Side-chain replacements in a minibinder against a Salinimicrobium DUF2141 protein

The site on this DUF2141 domain-containing protein from Salinimicrobium poses a problem of mixed chemistry. It consists almost entirely of loops, where nonpolar side chains lie among charged groups and exposed backbone. A helical binder, here of 79 residues, must cover the former without leaving the latter short of hydrogen-bonding partners. All structures and outcomes below are computed, and none has been checked by experiment.

Target sequence: MKNLIYLAFLFLSLGSQAQSADLSVEVSNVSGTKGIVIFSLFNKKNFMGPSPLSSLRAKIKDGLASASFKDLKPGEYGVIALHDKNENGKMDYSVQGMPLEDYGVSNNTLTFGPPQWEDAAFIIESKDKELKIRF

Starting binder sequence: DEILMEFLEENWDEKLRAVREVKELMKRGASLREAMSLFRDKYLRFTDDFRAAKEANGEPPTPEEYRIIRRLFYRLVRQ

Computed backbone of the complex, before any changes:
Amino acid sequence: MKNLIYLAFLFLSLGSQAQSADLSVEVSNVSGTKGIVIFSLFNKKNFMGPSPLSSLRAKIKDGLASASFKDLKPGEYGVIALHDKNENGKMDYSVQGMPLEDYGVSNNTLTFGPPQWEDAAFIIESKDKELKIRF
Amino acid sequence: DEILMEFLEENWDEKLRAVREVKELMKRGASLREAMSLFRDKYLRFTDDFRAAKEANGEPPTPEEYRIIRRLFYRLVRQ
């Protein structure tokens, strides 16, 4: 009797640990062939900060760049996509402070100036998710 | 600063027309690239005027002065 209870607990614990989802991200309107696209994944706490939860680099082919963030826990996330033309890992700015490289956010909100969390936030649950980000 | 405030007040209607042009393009479903390109063109024209005024008084604009102008235009477009 006690052994069946312990097996039931073990079985339930294993089931709960399987919960994760993959996030596929894509930009299909990349201009030119120079550089790469960087996809940066954030939570609310670190949004637009120096240390994203994860960053993926994608090569450009026929105006398209894509990547996949694997095994995400359920939660709120935001993604920033950047066309990093000189592969220095960051946005380049003019002397007057204008961004020189294309970027986009999850949900495709048209944001001028620094993106805000409310414009980018989306939910990951148990199902895989796809984002099509537009530059 | 007095030169910056004079710049912001000068030709205010023209600056507002430029902001409205960007906002109208966004309403037509433009991409961020398209909208930012138009905004950049307008912003650079106005900041060239500001740079000329500052240089006529012996100093180029500072990064902070550009940031103030840029933040104002971003705010106007977002409204």
């Amino acid at each position: 009797m006690k052994n069946l209870i312990y097996l039931a607990f073990l079985f339930l614990s294993l089931g709960s640990q399987a919960q994760s989802a993959d996030l596929s991200v894509e930009v299909s309107n990349v201009s030119g062939t120079k550089g790469i696209v960087i996809f940066s994944l954030f939570n609310k706490k670190n949004f637009m900060g120096p240390s994203p939860l994860s960053s993926l680099r994608a090569k450009i082919k026929d105006g398209l760049a894509s990547a996949s963030f694997k095994d995400l826990k359920p939660g709120e996330y935001g993604v920033i996509a950047l066309h990093d033309k000189n592969e220095n890992g960051k946005m380049d700015y003019s002397v007057q402070g204008m961004p020189l490289e294309d970027y986009g956010v999850s949900n495709n909100t048209l944001t001028f100036g620094p993106p805000q969390w409310e414009d980018a936030a989306f939910i990951i649950e148990s199902k895989d998710k796809e984002l099509k980000i537009r530059f | 600063d007095e030169i910056l405030m004079e710049f912001l007040e000068e030709n205010w209607d023209e600056k507002l027309r430029a902001v409205r042009e960007v906002k109208e393009l966004m309403k037509r479903g433009a991409s961020l690239r398209e909208a930012m390109s138009l905004f950049r063109d307008k912003y650079l024209r106005f900041t060239d005027d500001f740079r000329a005024a500052k240089e006529a008084n012996g100093e180029p604009p500072t990064p902070e002065e550009y940031r103030i102008i840029r933040r104002l235009f971003y705010r106007l477009v977002r409204q």

Each mutant is made from the baseline, the best design so far, and compared with it. Replacements are always in the binder.

1. A30Q replaces a loop alanine that grazes the target's Leu110 and Arg134. The mutant is predicted to perform worse than the baseline, and no reliable complex emerges. Such light contacts do not explain the loss, though the loop may have little room for a longer side chain.

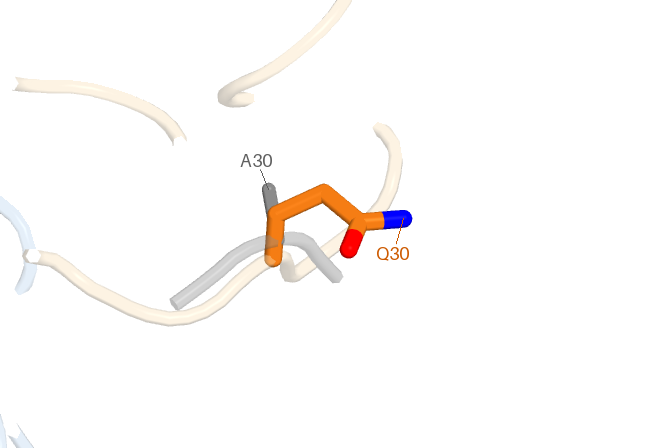
A30Q, with no target residue near enough to draw; close-ups show the old side chain in gray, the new in orange and target residues in blue. Each close-up shows one of several predicted models, with close polar atoms joined by dashes; some don't hold up in repeat predictions, and the text doesn't count them.

2. L32S replaces a helix 2 leucine resting on the target's Tyr103. Predicted binding strength is about unchanged. Serine only brushes target Leu110, Arg134 and Phe135, and the backbone hydrogen bond from binder Gly29 to Arg134 disappears. Leucine apparently contributes little here, and it stays.

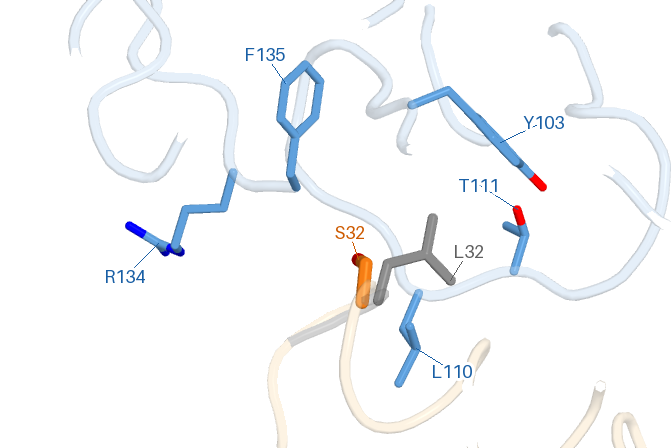
L32S beside target Tyr103, Leu110, Thr111, Arg134 and Phe135.

3. Y66W alters a helix 3 tyrosine lying against the target's Gln96. Predicted affinity goes down. Tryptophan keeps that contact, but binder Arg78 loses its hydrogen bond to the target's Phe112 backbone, so the larger ring may shift the helix.

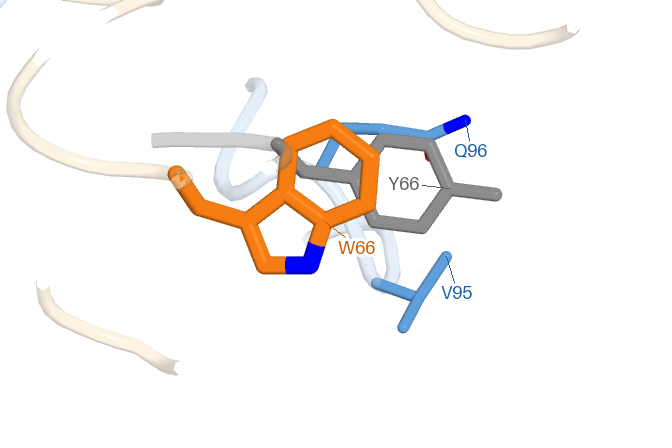
Y66W beside target Val95 and Gln96.

4. A35V concerns a helix 2 alanine that touches the target's Phe112. The replacement is predicted to help binding, and the mutant becomes the baseline. Valine reaches both Phe112 and Leu110, probably filling a nonpolar gap, although binder Met36 loses contact with target Met98 and Tyr103.

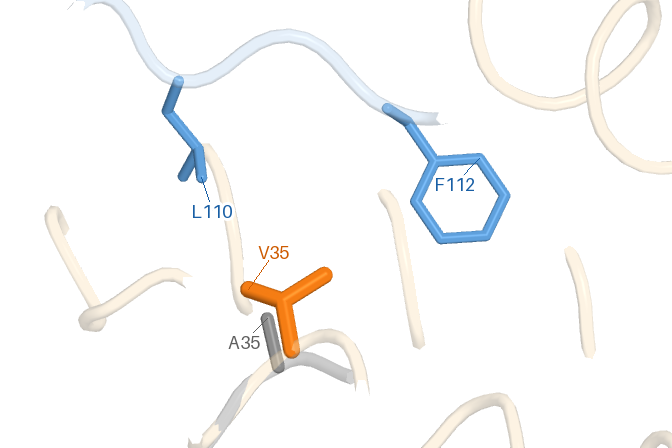
A35V beside target Leu110 and Phe112.

5. L32K+R70E replaces Leu32, now against target Tyr103 and Leu110, and Arg70, which hydrogen-bonds to the target's Gln96 backbone and lies on Gly97. The mutant is expected to bind far less well than the baseline and has no dependable pose. Either a charge beside Leu110 or the loss of arginine's hydrogen-bond donors could be responsible.

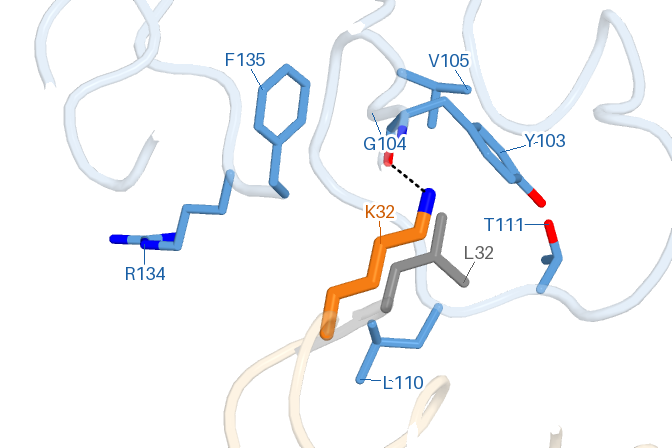
L32K amid target residues including Tyr103, Leu110 and Phe135.

6. F39L+Y66F+F73Y changes three aromatics: Phe39 on the target's Met98 and Phe112, Tyr66 on Gln96, and Phe73 at the fringe of Phe112. The mutant performs worse in the prediction. Phe66 retains its contact, but Leu39 hardly reaches its partners and Tyr73 has no lasting one. Nonpolar packing seems to loosen, though no single replacement can be blamed.

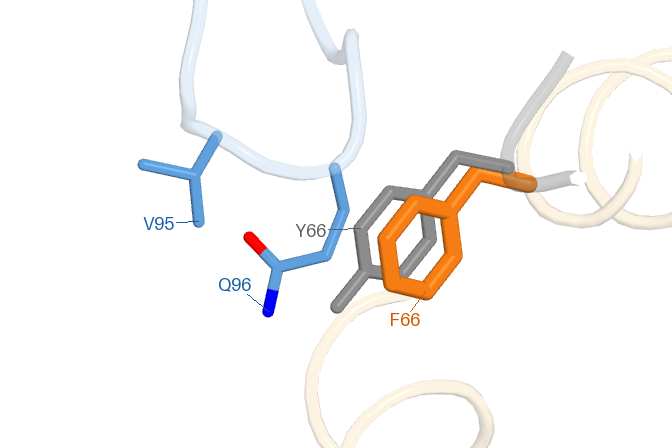
Y66F beside target Val95 and Gln96.

7. D1S+S37D+L44D replaces Asp1 and Ser37, neither in steady contact with the target, and Leu44, which leans on its Gln96. Computed binding strength grows, and all three are carried forward. Ser1 and Asp37 remain off the interface, while Asp44 only skims target Gln96 and Met98. The contacts do not explain the gain.

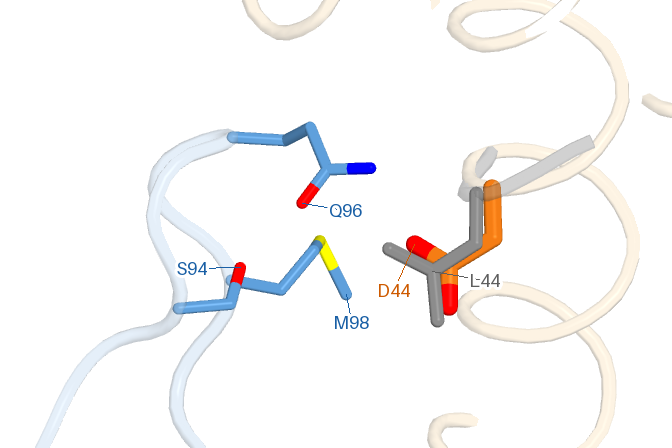
L44D beside target Ser94, Gln96 and Met98.

8. M26R+M36Y+R51P replaces Met26, which covers the target's Leu110 and Phe112, Met36, which meets Pro99, and Arg51, which grazes Gln96. Predicted affinity falls steeply, with no credible complex. A charge on the nonpolar patch, a bulky ring and a helix-breaking proline are each plausible causes.

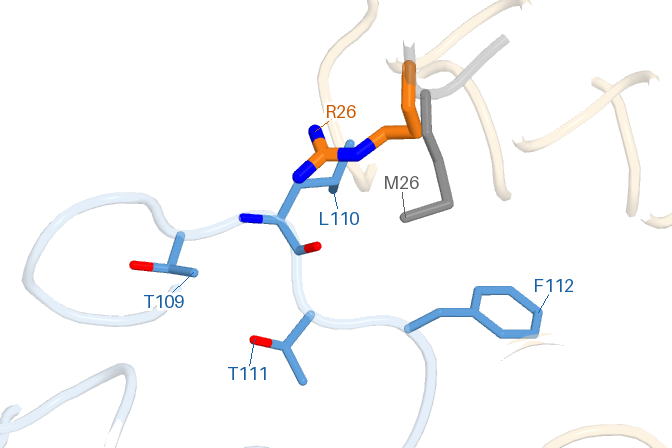
M26R laid onto the baseline pose, beside target Thr109, Leu110, Thr111 and Phe112.

9. Y66M returns to the tyrosine against target Gln96. The replacement is predicted to hurt binding severely, and the binder cannot be placed with confidence. Since tryptophan also fares worse, the particular size and shape of tyrosine's ring may matter.

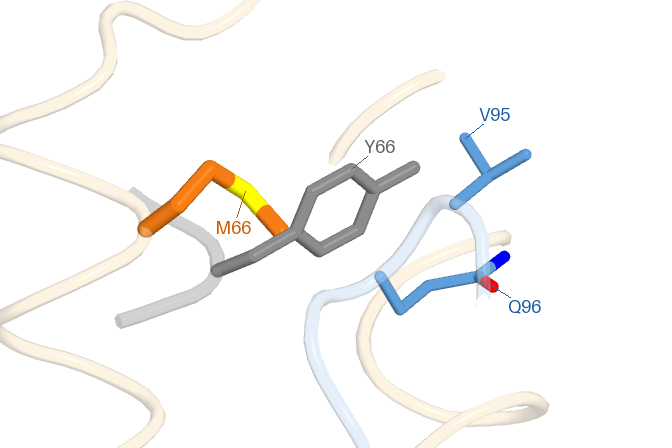
Y66M beside target Val95 and Gln96.

10. L32D+R70K again changes the leucine on target Tyr103 and Leu110 and the arginine bonded to the Gln96 backbone. Modelled binding is far weaker than the baseline's, and the pose is uncertain. Aspartate may be costly to bury, and lysine keeps the charge without arginine's spread of donors; the effects cannot be separated.

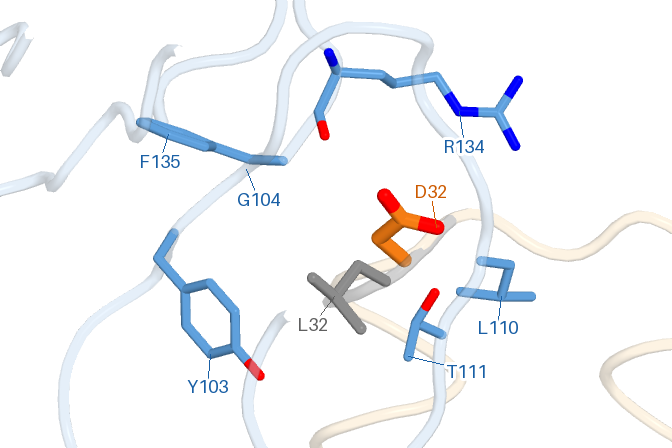
L32D laid onto the baseline pose, near target Tyr103, Leu110 and Phe135.

11. Y43Q replaces a helix 2 tyrosine that hydrogen-bonds to the target's Gln96 backbone and lies against Gln96 and Met98. The mutant is predicted to perform far worse, and no trustworthy pose is found. Glutamine can donate a hydrogen bond but probably lacks the ring's reach and packing surface.

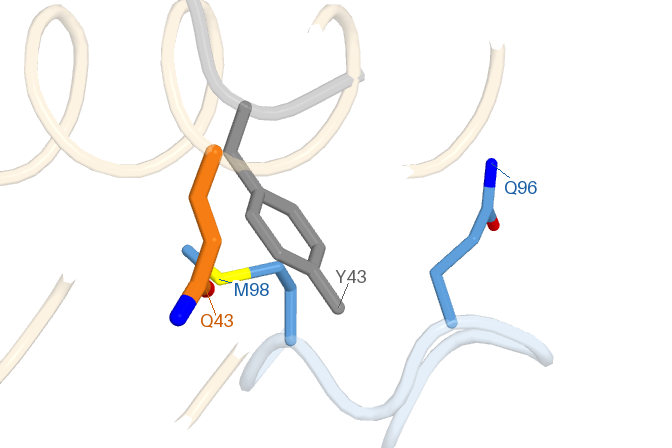
Y43Q laid onto the baseline pose, beside target Gln96 and Met98.

12. A30E+L32V+V35M changes Ala30, near target Leu110 and Arg134, Leu32, on Tyr103 and Leu110, and Val35, on Leu110 and Phe112. Predicted binding strength shrinks greatly. Glu30 finds no steady partner, Val32 keeps leucine's contacts, and Met35 trades Leu110 for Thr111. Binder Gly29 loses its bond to Arg134, suggesting that the longer side chains displace this region.

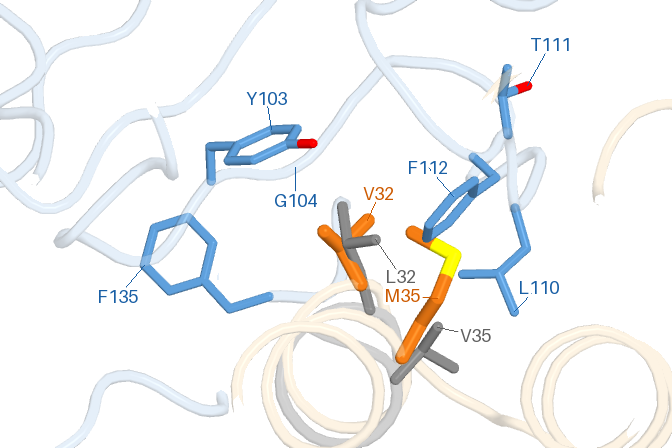
L32V+V35M near target Tyr103, Leu110, Thr111 and Phe112.

13. V35N+R78K replaces the valine on target Leu110 and Phe112, and Arg78, which hydrogen-bonds to the backbone of Phe112 and Pro114 and touches Gln116. Predicted affinity declines. Asn35 loses Leu110, and Lys78 makes neither hydrogen bond. Poorer packing and lost bonding could both contribute.

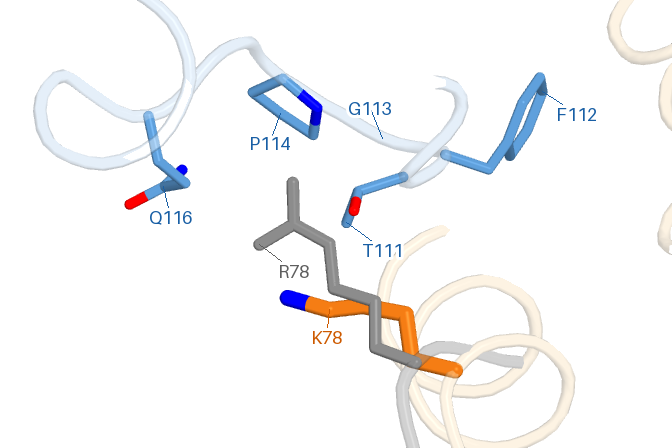
R78K beside target Thr111, Phe112, Gly113, Pro114 and Gln116.

14. M26E+F39L alters the methionine on target Leu110 and Phe112 and the phenylalanine on Met98 and Phe112. The pair is predicted to hurt binding badly. Both new residues keep those contacts, but binder Val35 loses Leu110. A carboxylate pressed against nonpolar side chains is the likelier cause, though it is not tested alone.

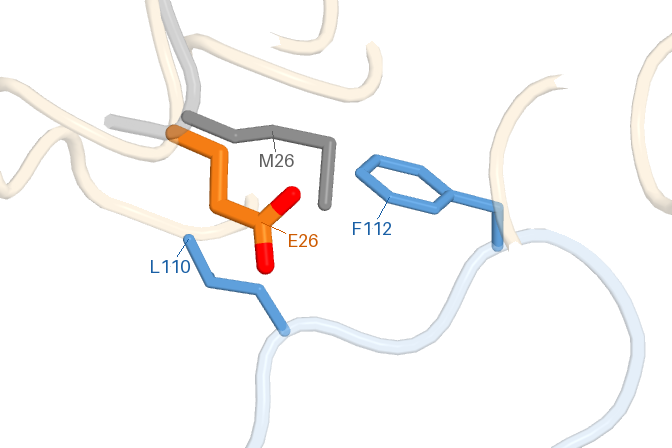
M26E beside target Leu110 and Phe112.

15. L32Q+F39L changes the leucine on target Tyr103 and Leu110 and the phenylalanine on Met98 and Phe112. The mutant is expected to bind better than the baseline, which it replaces. Gln32 preserves the packing and adds hydrogen bonds to Tyr103 and the Thr111 backbone. Leu39 holds its contacts, while binder Arg70 and Tyr74 gain Met98. A neutral amide seems to suit this partly polar spot, although the credit belongs to the pair.

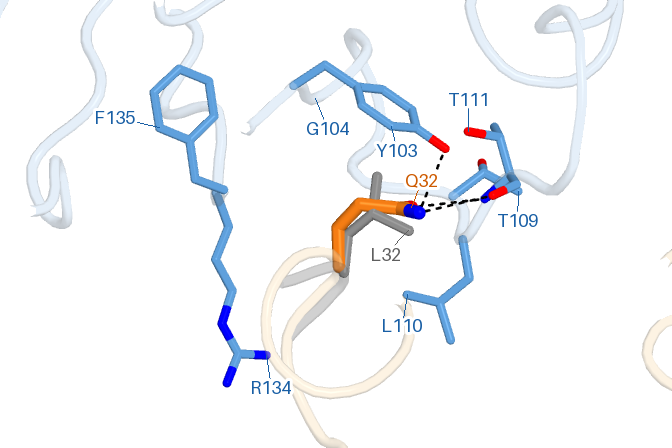
L32Q amid target residues including Tyr103, Leu110 and Thr111.

16. Q32S+T47S shortens that glutamine, bonded to target Tyr103 and Thr111, and a threonine that skims Gln96. The mutant is predicted to perform far worse. Ser47 still skims Gln96, but Ser32 makes neither hydrogen bond. Serine roughly matched leucine earlier, so the drop may reflect what glutamine had added, though T47S could contribute.

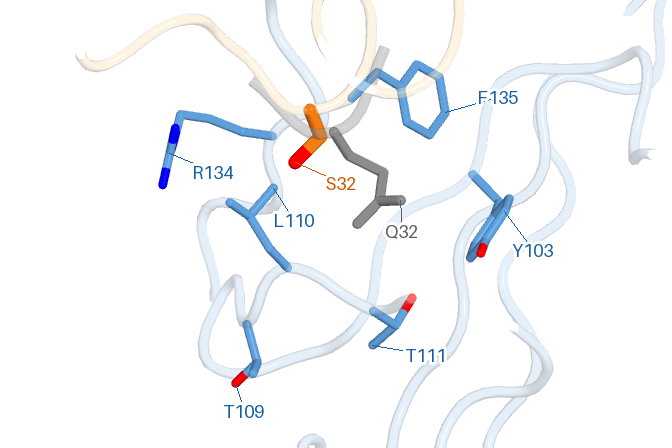
Q32S amid target residues including Tyr103, Leu110 and Thr111.

17. R78F replaces the arginine that now lies on the target's Phe112 and hydrogen-bonds to its backbone. Computed binding strength drops sharply. Phe78 still touches Phe112 but cannot form the bond, and binder Tyr74 loses target Met98. Nonpolar contact alone appears insufficient here.

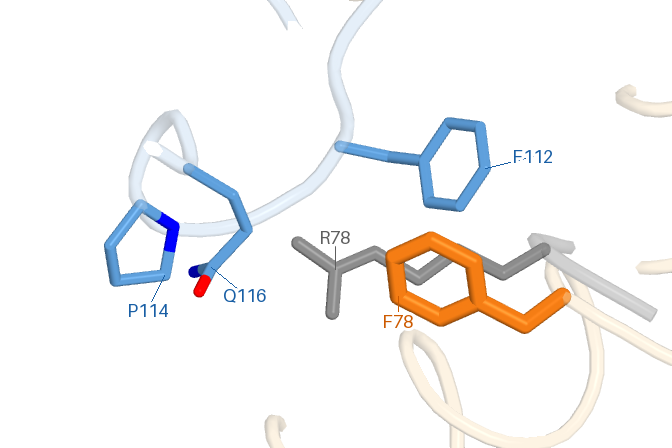
R78F beside target Phe112, Pro114 and Gln116.

18. A30E+T47L+R70T changes Ala30, near target Leu110 and Arg134, Thr47, near Gln96, and Arg70, now bonded to the Gln96 and Gly97 backbone and touching Met98. Predicted affinity goes far down. Glu30 makes a backbone bond to Arg134 as binder Gly29 loses its own, and Leu47 settles on Gln96. Thr70 keeps only the Gln96 bond, while binder Tyr43 loses its bond there. A weakened hold on this loop is one plausible reason.

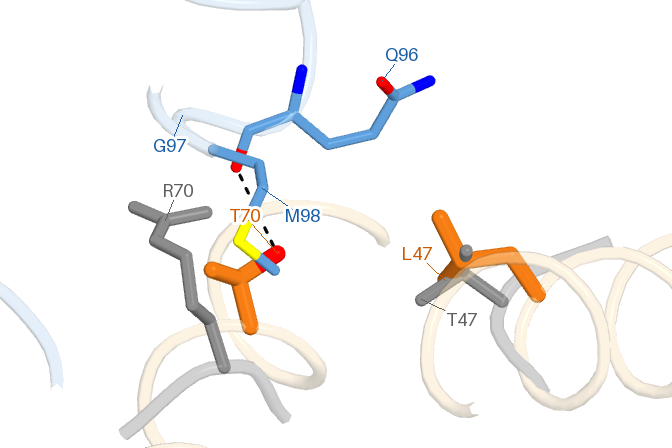
R70T+T47L beside target Gln96, Gly97 and Met98.

The best design is mutant 15, which carries D1S+L32Q+A35V+S37D+F39L+L44D. It is predicted to bind far better than the starting design, with a confidently modelled interface.

Final binder sequence: SEILMEFLEENWDEKLRAVREVKELMKRGASQREVMDLLRDKYDRFTDDFRAAKEANGEPPTPEEYRIIRRLFYRLVRQ

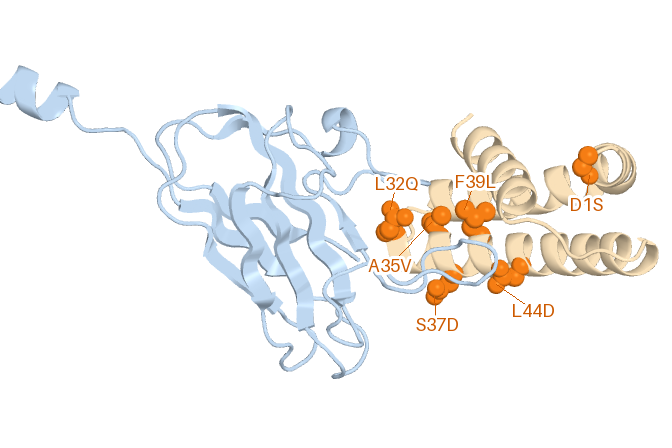
The final complex, with the target in pale blue, the binder in pale orange and side chains that differ from the start as orange spheres.

The predictions favor nonpolar cover for the target's Leu110, Phe112 and Met98, supplied by binder Met26, a compact valine at 35 and Leu39, with Met36, Tyr74 and Val77 also on Phe112. Leucine at 39 appears in both improved and poorer mutants, so its own value is unsettled. At 32, a neutral side chain long enough to hydrogen-bond to target Tyr103 and Thr111 is favored.

Around this patch, the predictions favor donors for the target's backbone: binder Tyr43 and Arg70 at Gln96 and Gly97, and Arg78 at Phe112, together with Tyr66 packed against Gln96. Binder Arg33, which forms a salt bridge with target Asp102, and Arg40, bonded to the Pro99 backbone, are present but untested. The clearest things to avoid are replacing Tyr43, Tyr66 or Arg78 and enlarging Ala30. Charges at 26 or 32, polar or long side chains at 35 and replacements of Arg70 also look unfavorable, although that evidence comes only from combined mutants.